Scientist: The target is a head-tail connector protein from Sphingomonas: MTELVALSDIKNDLGLDPGATDQDARIKRLIKAARRSVEKRIGYSVVGDEPTIPVDDIDVVRQAICLIVATWFALPEGVSVDGRAGSAELPLGVSWLLDPVAKWAED

The starting design is a 77-residue minibinder: STKATATILERMIARLKEEIKERPKLKPKLEPLIKSAEKLLEEIKKAKSEEEENKVFLSIVPILISLDKIYEEAKNQ

Co-folded model of the target and the binder:
Amino acid sequence: MTELVALSDIKNDLGLDPGATDQDARIKRLIKAARRSVEKRIGYSVVGDEPTIPVDDIDVVRQAICLIVATWFALPEGVSVDGRAGSAELPLGVSWLLDPVAKWAED
Amino acid sequence: STKATATILERMIARLKEEIKERPKLKPKLEPLIKSAEKLLEEIKKAKSEEEENKVFLSIVPILISLDKIYEEAKNQ
Repeated sequence: MTELVALSDIKNDLGLDPGATDQDARIKRLIKAARRSVEKRIGYSVVGDEPTIPVDDIDVVRQAICLIVATWFALPEGVSVDGRAGSAELPLGVSWLLDPVAKWAED
Repeated sequence: STKATATILERMIARLKEEIKERPKLKPKLEPLIKSAEKLLEEIKKAKSEEEENKVFLSIVPILISLDKIYEEAKNQ
């Protein structure tokens, strides 16, 4: 399964050296956690064989995931969010950004 | 991308203005964030390199952190 946001994209966004791999495992965990949280918030899937997200929303959702990862990465390293799949603790500003994308699923 | 970043900033600004209408007491705390986001929106429209775009993108992070802090404090009041 391939994430909507690549590790290399996040490292570029954060200004990290592509060859410096000491944060790769942490960033990969953050990407997965952010994607799972976004999917829960909006009610669509963004990965897999047949993602259900509307095509017009993909770019905004990609950037939302990047913002979540960047925000969580800025927290002290001892703060873990990698176990919070489906958490409602998205940054409030990202949650607002996702309101128009949300399916308003009753599940 | 420059387009997605601009969209994010535009939506954030619009929502912050709506929040002030609904909770006028937050205006002194939210209005500086609106001004910061408007500055970033201007900067992203002028960005000509990936480095400039990334600078603007990363500057959104402090705004998000401040916003969470403002609303957490408002809960306790």

How does it sit?

Colleague: Its first and third helices lie against a largely helical site. Binder Ile8, Phe57, Ile60 and Leu64 surround target Leu67, while binder Leu67 and Tyr71 cover target Leu92 and Trp96. All structures and binding effects here come from computed models, not measurements.

Scientist: Assuming Glu50Gln/Leu67Phe were built, would it beat the starting template?

Colleague: Probably not; it is predicted to fall short. Gln50 loses the hydrogen bond to target Asn12. Phe67 adds target Gly93 to its contacts, but binder Leu16 leaves target Trp96, perhaps displaced by the bulkier ring.

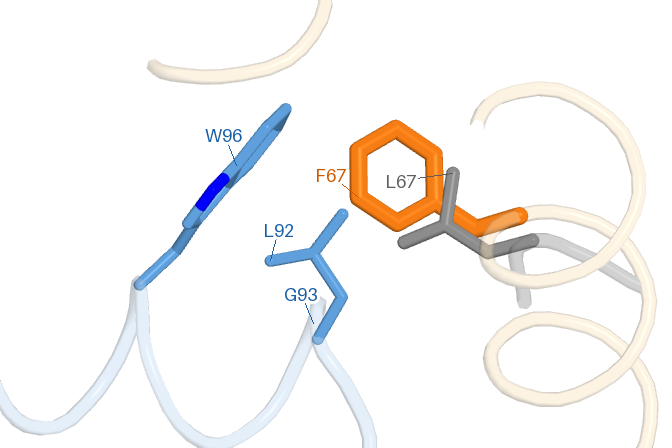
Leu67Phe beside target Leu92, Gly93 and Trp96, with the old side chain gray, the new orange and target residues blue. Only one of the repeated predictions is pictured each time, with dashes for its possible hydrogen bonds; some don't hold up in repeat predictions, and the text doesn't count them.

Scientist: What happens to binding with Ile8Val/Arg15His/Tyr71Arg?

Colleague: Predicted binding deteriorates. Val8 no longer reaches target Gln63, His15 loses the salt bridge to Asp99, and Arg71 abandons Leu92 and Trp96. A new salt bridge from binder Lys75 to target Glu89 apparently cannot compensate.

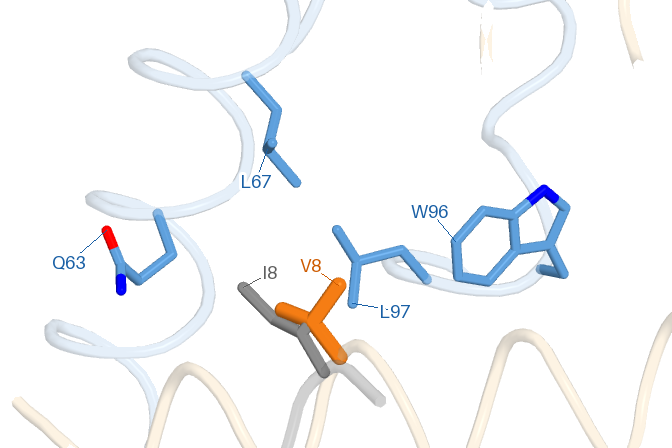
Ile8Val with target Gln63, Leu67, Trp96 and Leu97.

Scientist: Which direction does affinity move with Phe57Gln/Leu67Gly?

Colleague: Downward, in the prediction. Gln57 trades ring packing on target Asp13, Cys66 and Leu67 for a hydrogen bond to Gln63. Gly67 has no side chain to cover target Leu92 and Trp96.

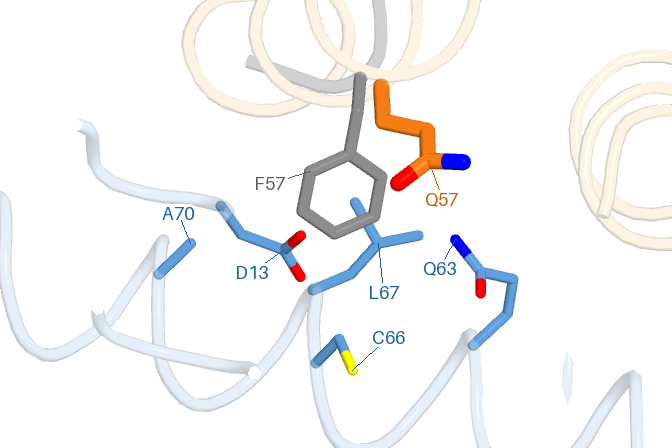
Phe57Gln with target Asp13, Gln63, Cys66, Leu67 and Ala70.

Scientist: Would Ser1Asp/Glu50Phe beat the template?

Colleague: Probably not; they are predicted to be even. Asp1 puts a like charge near target Asp59, and Phe50 rests against Asn12 instead of hydrogen bonding to it. These edge positions seem tolerant.

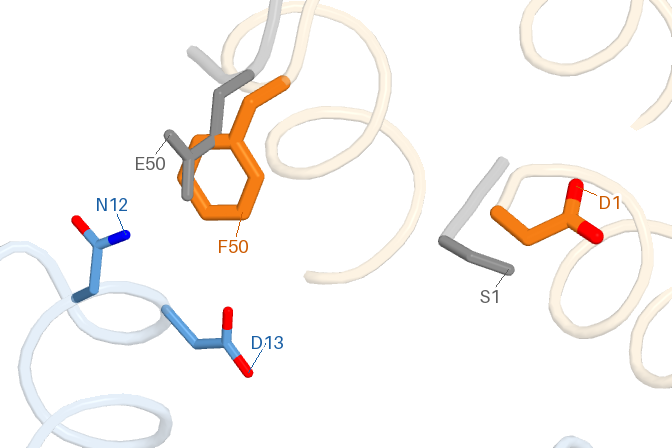
Glu50Phe, paired with Ser1Asp, near target Asn12 and Asp13.

Scientist: What does Thr5Asn/Asp68Tyr do to binding?

Colleague: Binding is expected to weaken. Asn5 preserves the hydrogen bond to target Gln63, but Tyr68 loses the one to Leu92's backbone and finds no lasting partner. Binder Leu67 also slips off Leu92.

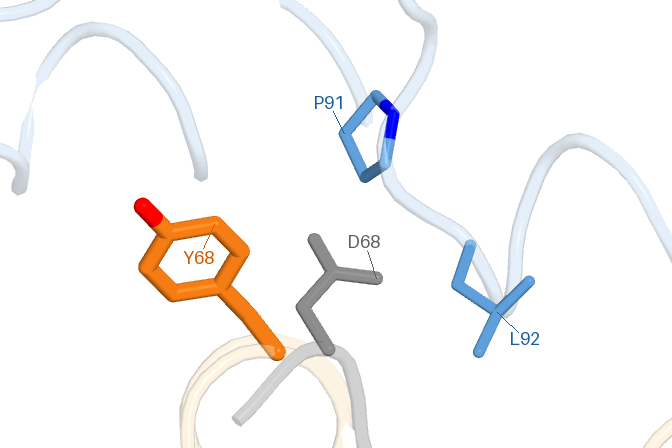
Asp68Tyr with target Pro91 and Leu92.

Scientist: Which way does affinity go with Leu58Tyr/Leu64Ser/Tyr71Val?

Colleague: Predicted affinity drops. Tyr58 swaps target Leu14 for Asp13, Cys66 and Ala70, but little Ser64 only grazes the surface leucine filled, and Val71 misses target Trp96. The lost nonpolar cover plausibly outweighs the gain.

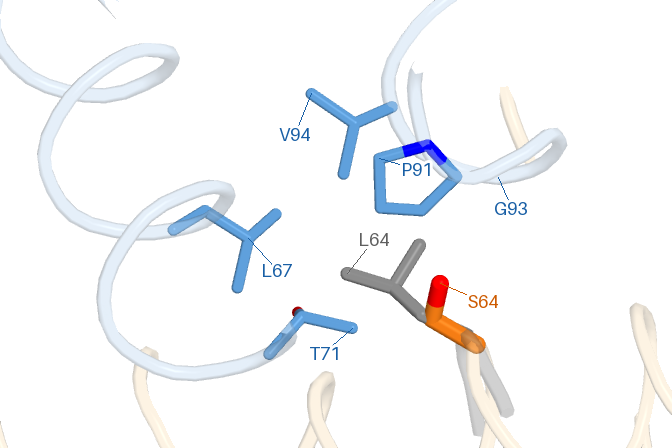
Leu64Ser with target Leu67, Thr71, Pro91, Gly93 and Val94.

Scientist: Would an Asn54Arg/Phe57Leu/Leu67Ile variant outdo the template?

Colleague: Most likely, yes, by the predictions, and it becomes the template. The longer Arg54 keeps the hydrogen bond to target Asn12's backbone, adds bonding to its side chain and lies against Asp13. Leu57 retains only target Leu67, while Ile67 preserves the old contacts. Arginine is a plausible contributor, though not isolated.

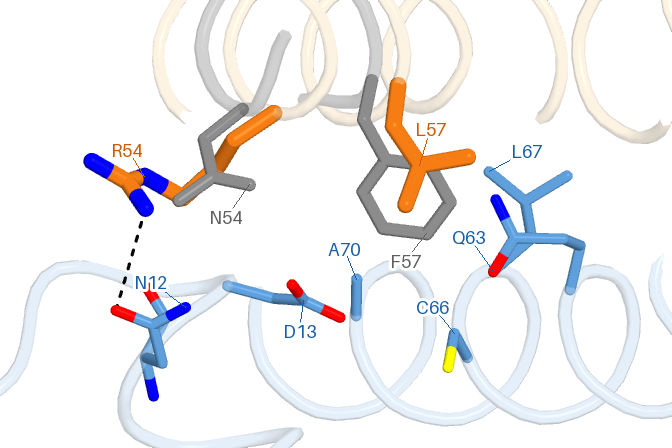
Phe57Leu and Asn54Arg with target Asn12, Asp13, Gln63, Cys66, Leu67 and Ala70.

Scientist: What happens with Arg11Leu/Leu57Asn/Leu64Asn?

Colleague: Modelled binding deteriorates. Leu11 cannot hydrogen bond to target Leu97's backbone as arginine did. The asparagines bond to target Gln63 and Thr71, but both leave target Leu67, whose greasy side chain probably needs nonpolar neighbours.

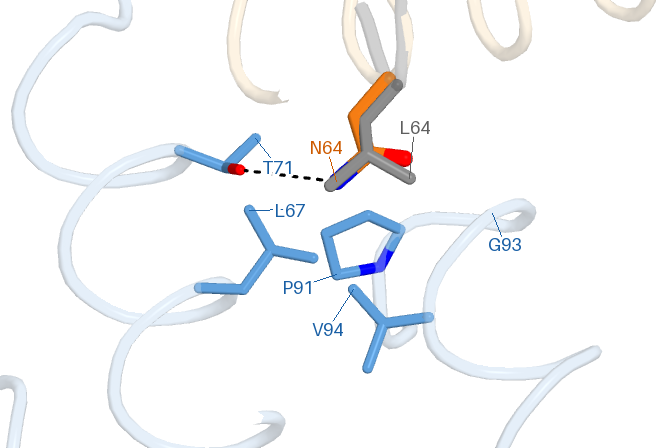
Leu64Asn with target Leu67, Thr71, Pro91, Gly93 and Val94.

Scientist: Where does affinity move with Leu57Phe/Pro62Glu?

Colleague: Upward, as predicted, and both mutations enter the template. The restored ring spreads beyond target Leu67 to Asp13, Cys66 and Ala70. Position 62 has no lasting target contact either way, but replacing proline may steady the third helix, so the credit could be shared.

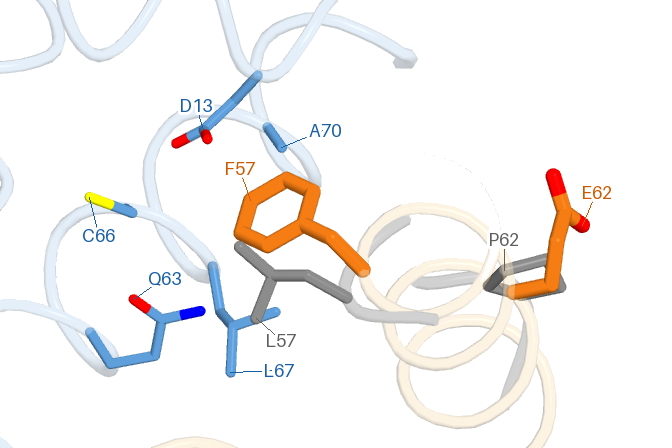
Leu57Phe, paired with Pro62Glu, near target Asp13, Gln63, Cys66, Leu67 and Ala70.

Scientist: Assuming Glu19His/Leu64Phe/Ile65Pro were built, would it beat that?

Colleague: Probably not; it is predicted to fall far short. His19 still meets target Trp96, and Phe64 even adds Pro91, so the contacts explain little. Pro65 loses only light touches on target Thr71 and Ala74, but could distort the helix, and phenylalanine may crowd its site.

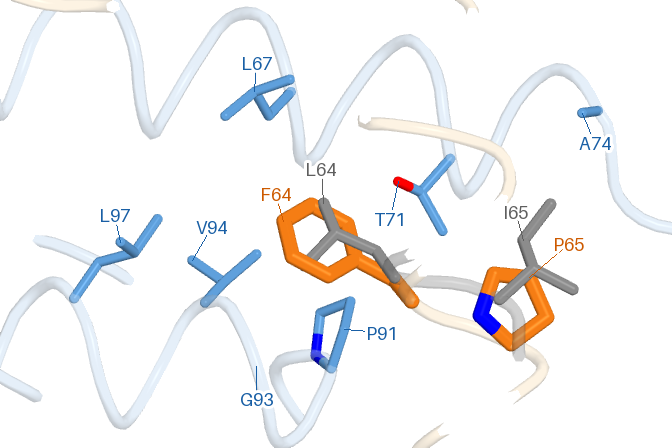
Leu64Phe and Ile65Pro with target Leu67, Thr71, Ala74, Pro91, Gly93, Val94 and Leu97.

Scientist: How does binding respond to Thr7Ile/Glu18Lys?

Colleague: It is expected to stay level. Ile7 leans on target Val60 as threonine did, and the charge reversal at 18 involves no lasting target contact.

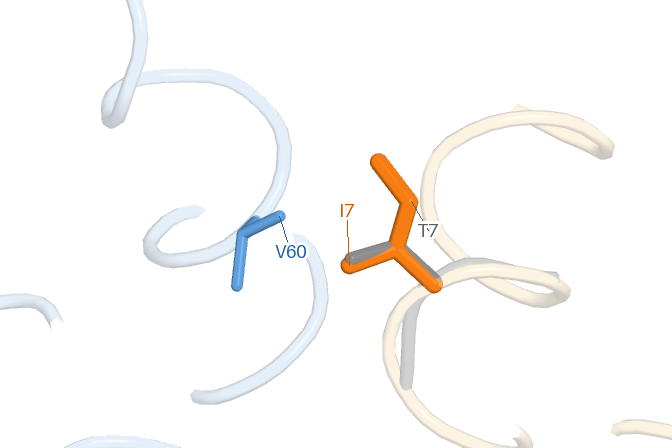
Thr7Ile with target Val60.

Scientist: Which direction does affinity take with Val61Glu/Ile65Leu?

Colleague: Sharply downward, in the model. Glu61 sits against target Ala70 and Thr71 like valine, which probably buries a charge without a partner. Leu65 merely loses a faint touch on Ala74, so glutamate is the likelier cause.

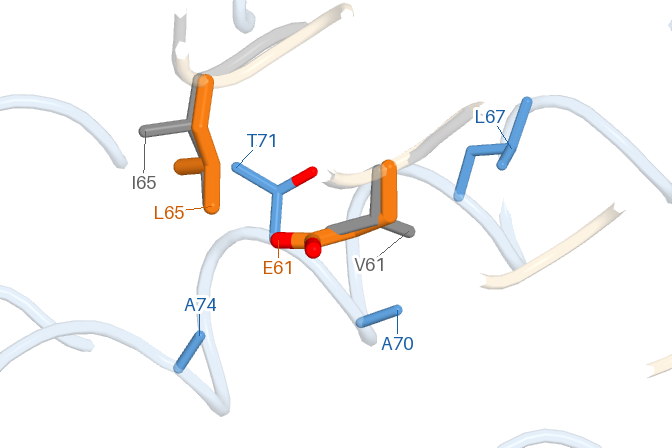
Val61Glu and Ile65Leu with target Leu67, Ala70, Thr71 and Ala74.

Scientist: Would Arg15Tyr/Arg54Lys bind better than the template?

Colleague: Probably not; the prediction is weaker binding. Tyr15 stays on target Trp96 but replaces the Asp99 salt bridge with a hydrogen bond. Lys54 holds Asn12's backbone yet loses the side-chain bond and the contacts with Asp13 and Gly15. Arginine's broad, charged tip seems useful at these sites.

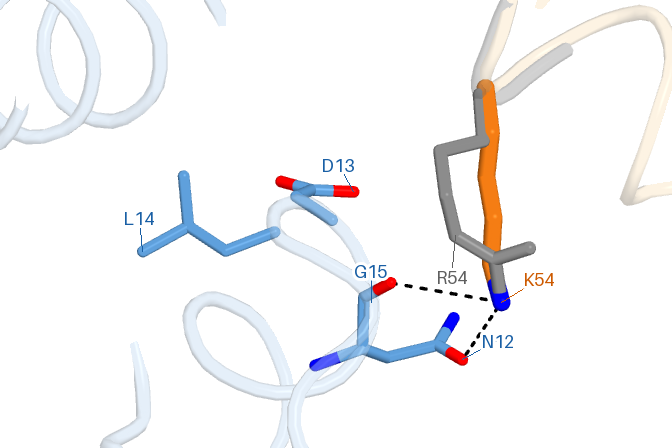
Arg54Lys with target Asn12, Asp13, Leu14 and Gly15.

Scientist: What happens when the binder carries Lys3Glu/Ala4Ile?

Colleague: Predicted binding improves, making this the template. The larger Ile4 spans target Asp59 and Gln63, where alanine by now reached only Asp59. Position 3 stays clear of the target. The added packing may explain the gain, although binder Thr5 and Arg11 lose hydrogen bonds and Thr7 leaves target Val60.

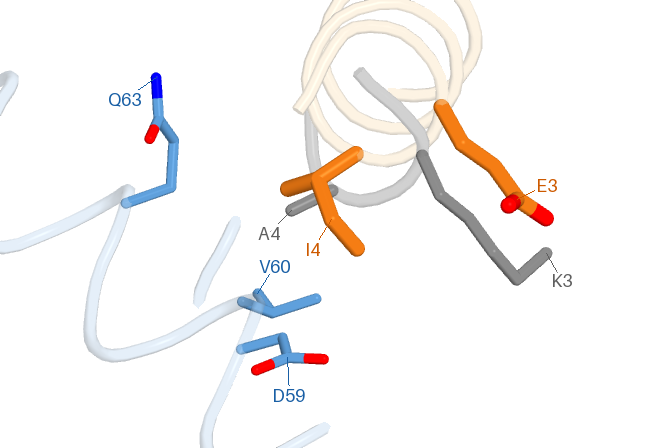
Ala4Ile, paired with Lys3Glu, near target Asp59, Val60 and Gln63.

Scientist: Which way does Ile8Val/Glu50Leu move affinity?

Colleague: Nowhere; predicted affinity stays put. Val8 keeps target Leu97 but loses Gln63 and Leu67, perhaps offset by binder Ile4 reaching target Val60. Glu50 was only brushing target Asn12, so leucine gives up little. This hints that the earlier decline with Ile8Val owed more to its companion mutations.

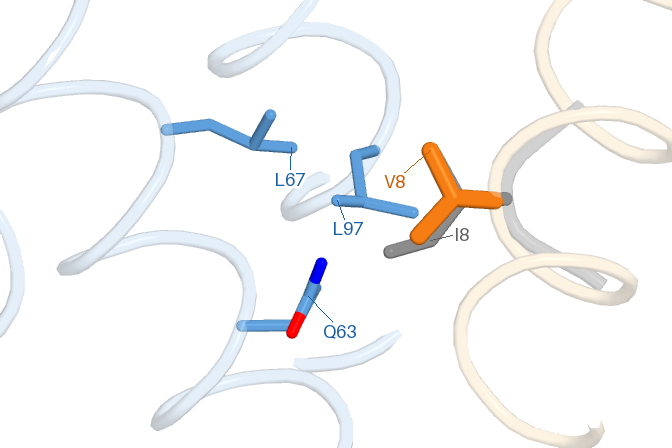
Ile8Val with target Gln63, Leu67 and Leu97.

Scientist: Would Arg11Asn/Leu64Thr overtake the template?

Colleague: Probably not; it is expected to trail. Arg11 had only glancing contacts left to lose. The shorter, polar Thr64 touches target Pro91 but gives up Leu67, Gly93 and Val94, likely leaving that patch underfilled.

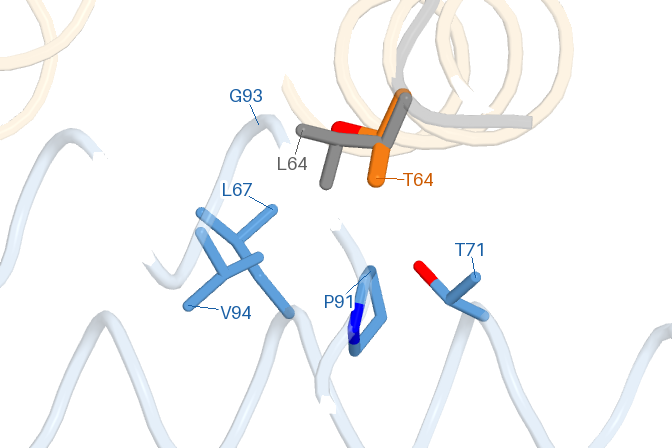
Leu64Thr with target Leu67, Thr71, Pro91, Gly93 and Val94.

Scientist: What happens to binding with Arg11Lys/Ile67Val?

Colleague: Computed binding stays level. Lys11 just skims target Leu97, and Val67 still covers Leu92 and Trp96, so a smaller branched side chain seems sufficient.

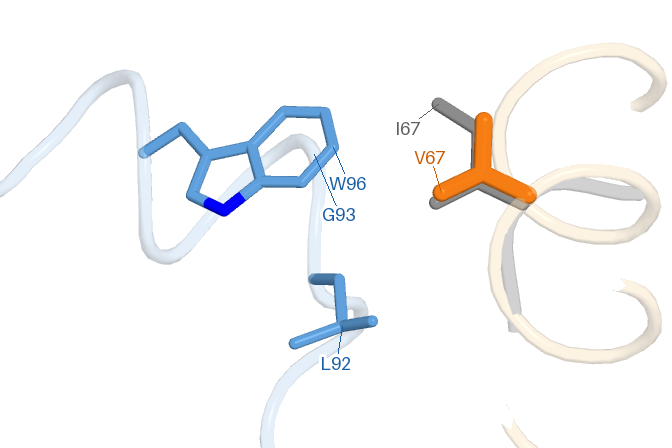
Ile67Val with target Leu92, Gly93 and Trp96.

Scientist: Which direction does affinity move with Thr5Asn/Arg11Gly/Asp68Ile?

Colleague: Downward, by the prediction. Asn5 gains a hydrogen bond to target Gln63, while Gly11 loses its light contacts and may loosen the helix. Ile68 keeps target Pro91 but cannot bond to Leu92's backbone, and binder Ile67 shifts from Leu92 to Gly93, echoing the step with Asp68Tyr.

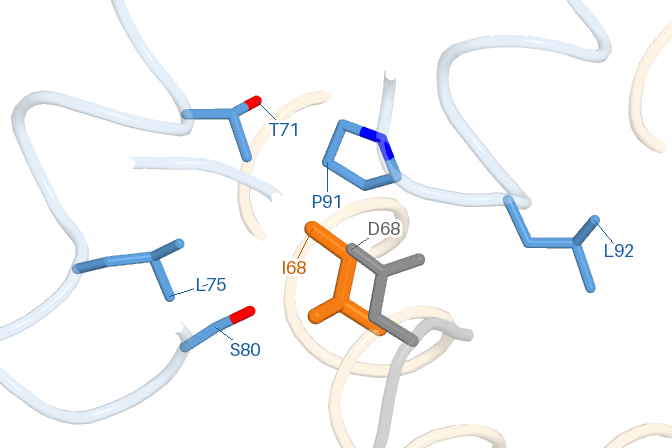
Asp68Ile with target Thr71, Leu75, Ser80, Pro91 and Leu92.

Scientist: So which design comes out best?

Colleague: The template carrying Lys3Glu/Ala4Ile/Asn54Arg/Pro62Glu/Leu67Ile, with Phe57 restored. It is predicted to bind far better than the start, with a confidently modelled interface. Its sequence is: STEITATILERMIARLKEEIKERPKLKPKLEPLIKSAEKLLEEIKKAKSEEEERKVFLSIVEILISIDKIYEEAKNQ

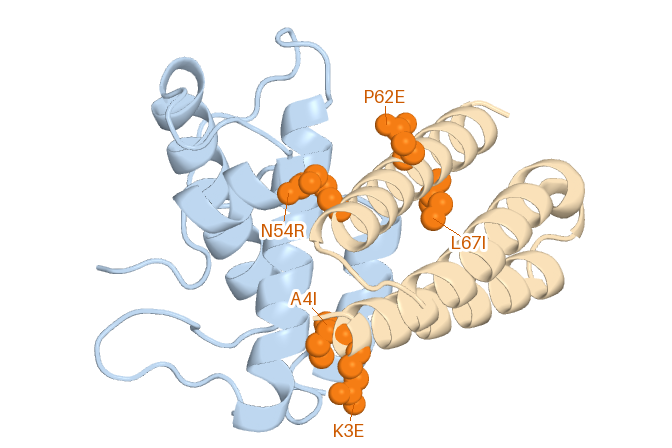
The final complex, target pale blue and binder pale orange, with side chains that differ from the start as orange spheres.

Scientist: What does this target want from a binder?

Colleague: The predictions favor a nonpolar core: binder Phe57, Ile60 and Leu64 around target Leu67, and Val61 on target Ala70 and Thr71. They favor isoleucine or valine at binder 67, with aromatic Tyr71, over target Leu92 and Trp96, and Ile4 against target Asp59 and Gln63.

Around that core they favor specific polar partners: binder Arg54 for target Asn12, Arg15 for Asp99, and Asp68 for Leu92's backbone. Binder positions 1, 7, 18 and 50 look tolerant.

They disfavor charge at binder 61, polar residues at 57 or 64, a bulky ring at 64 or 67, and proline or glycine within the third helix. Since the mutations always came in groups, each preference remains an inference.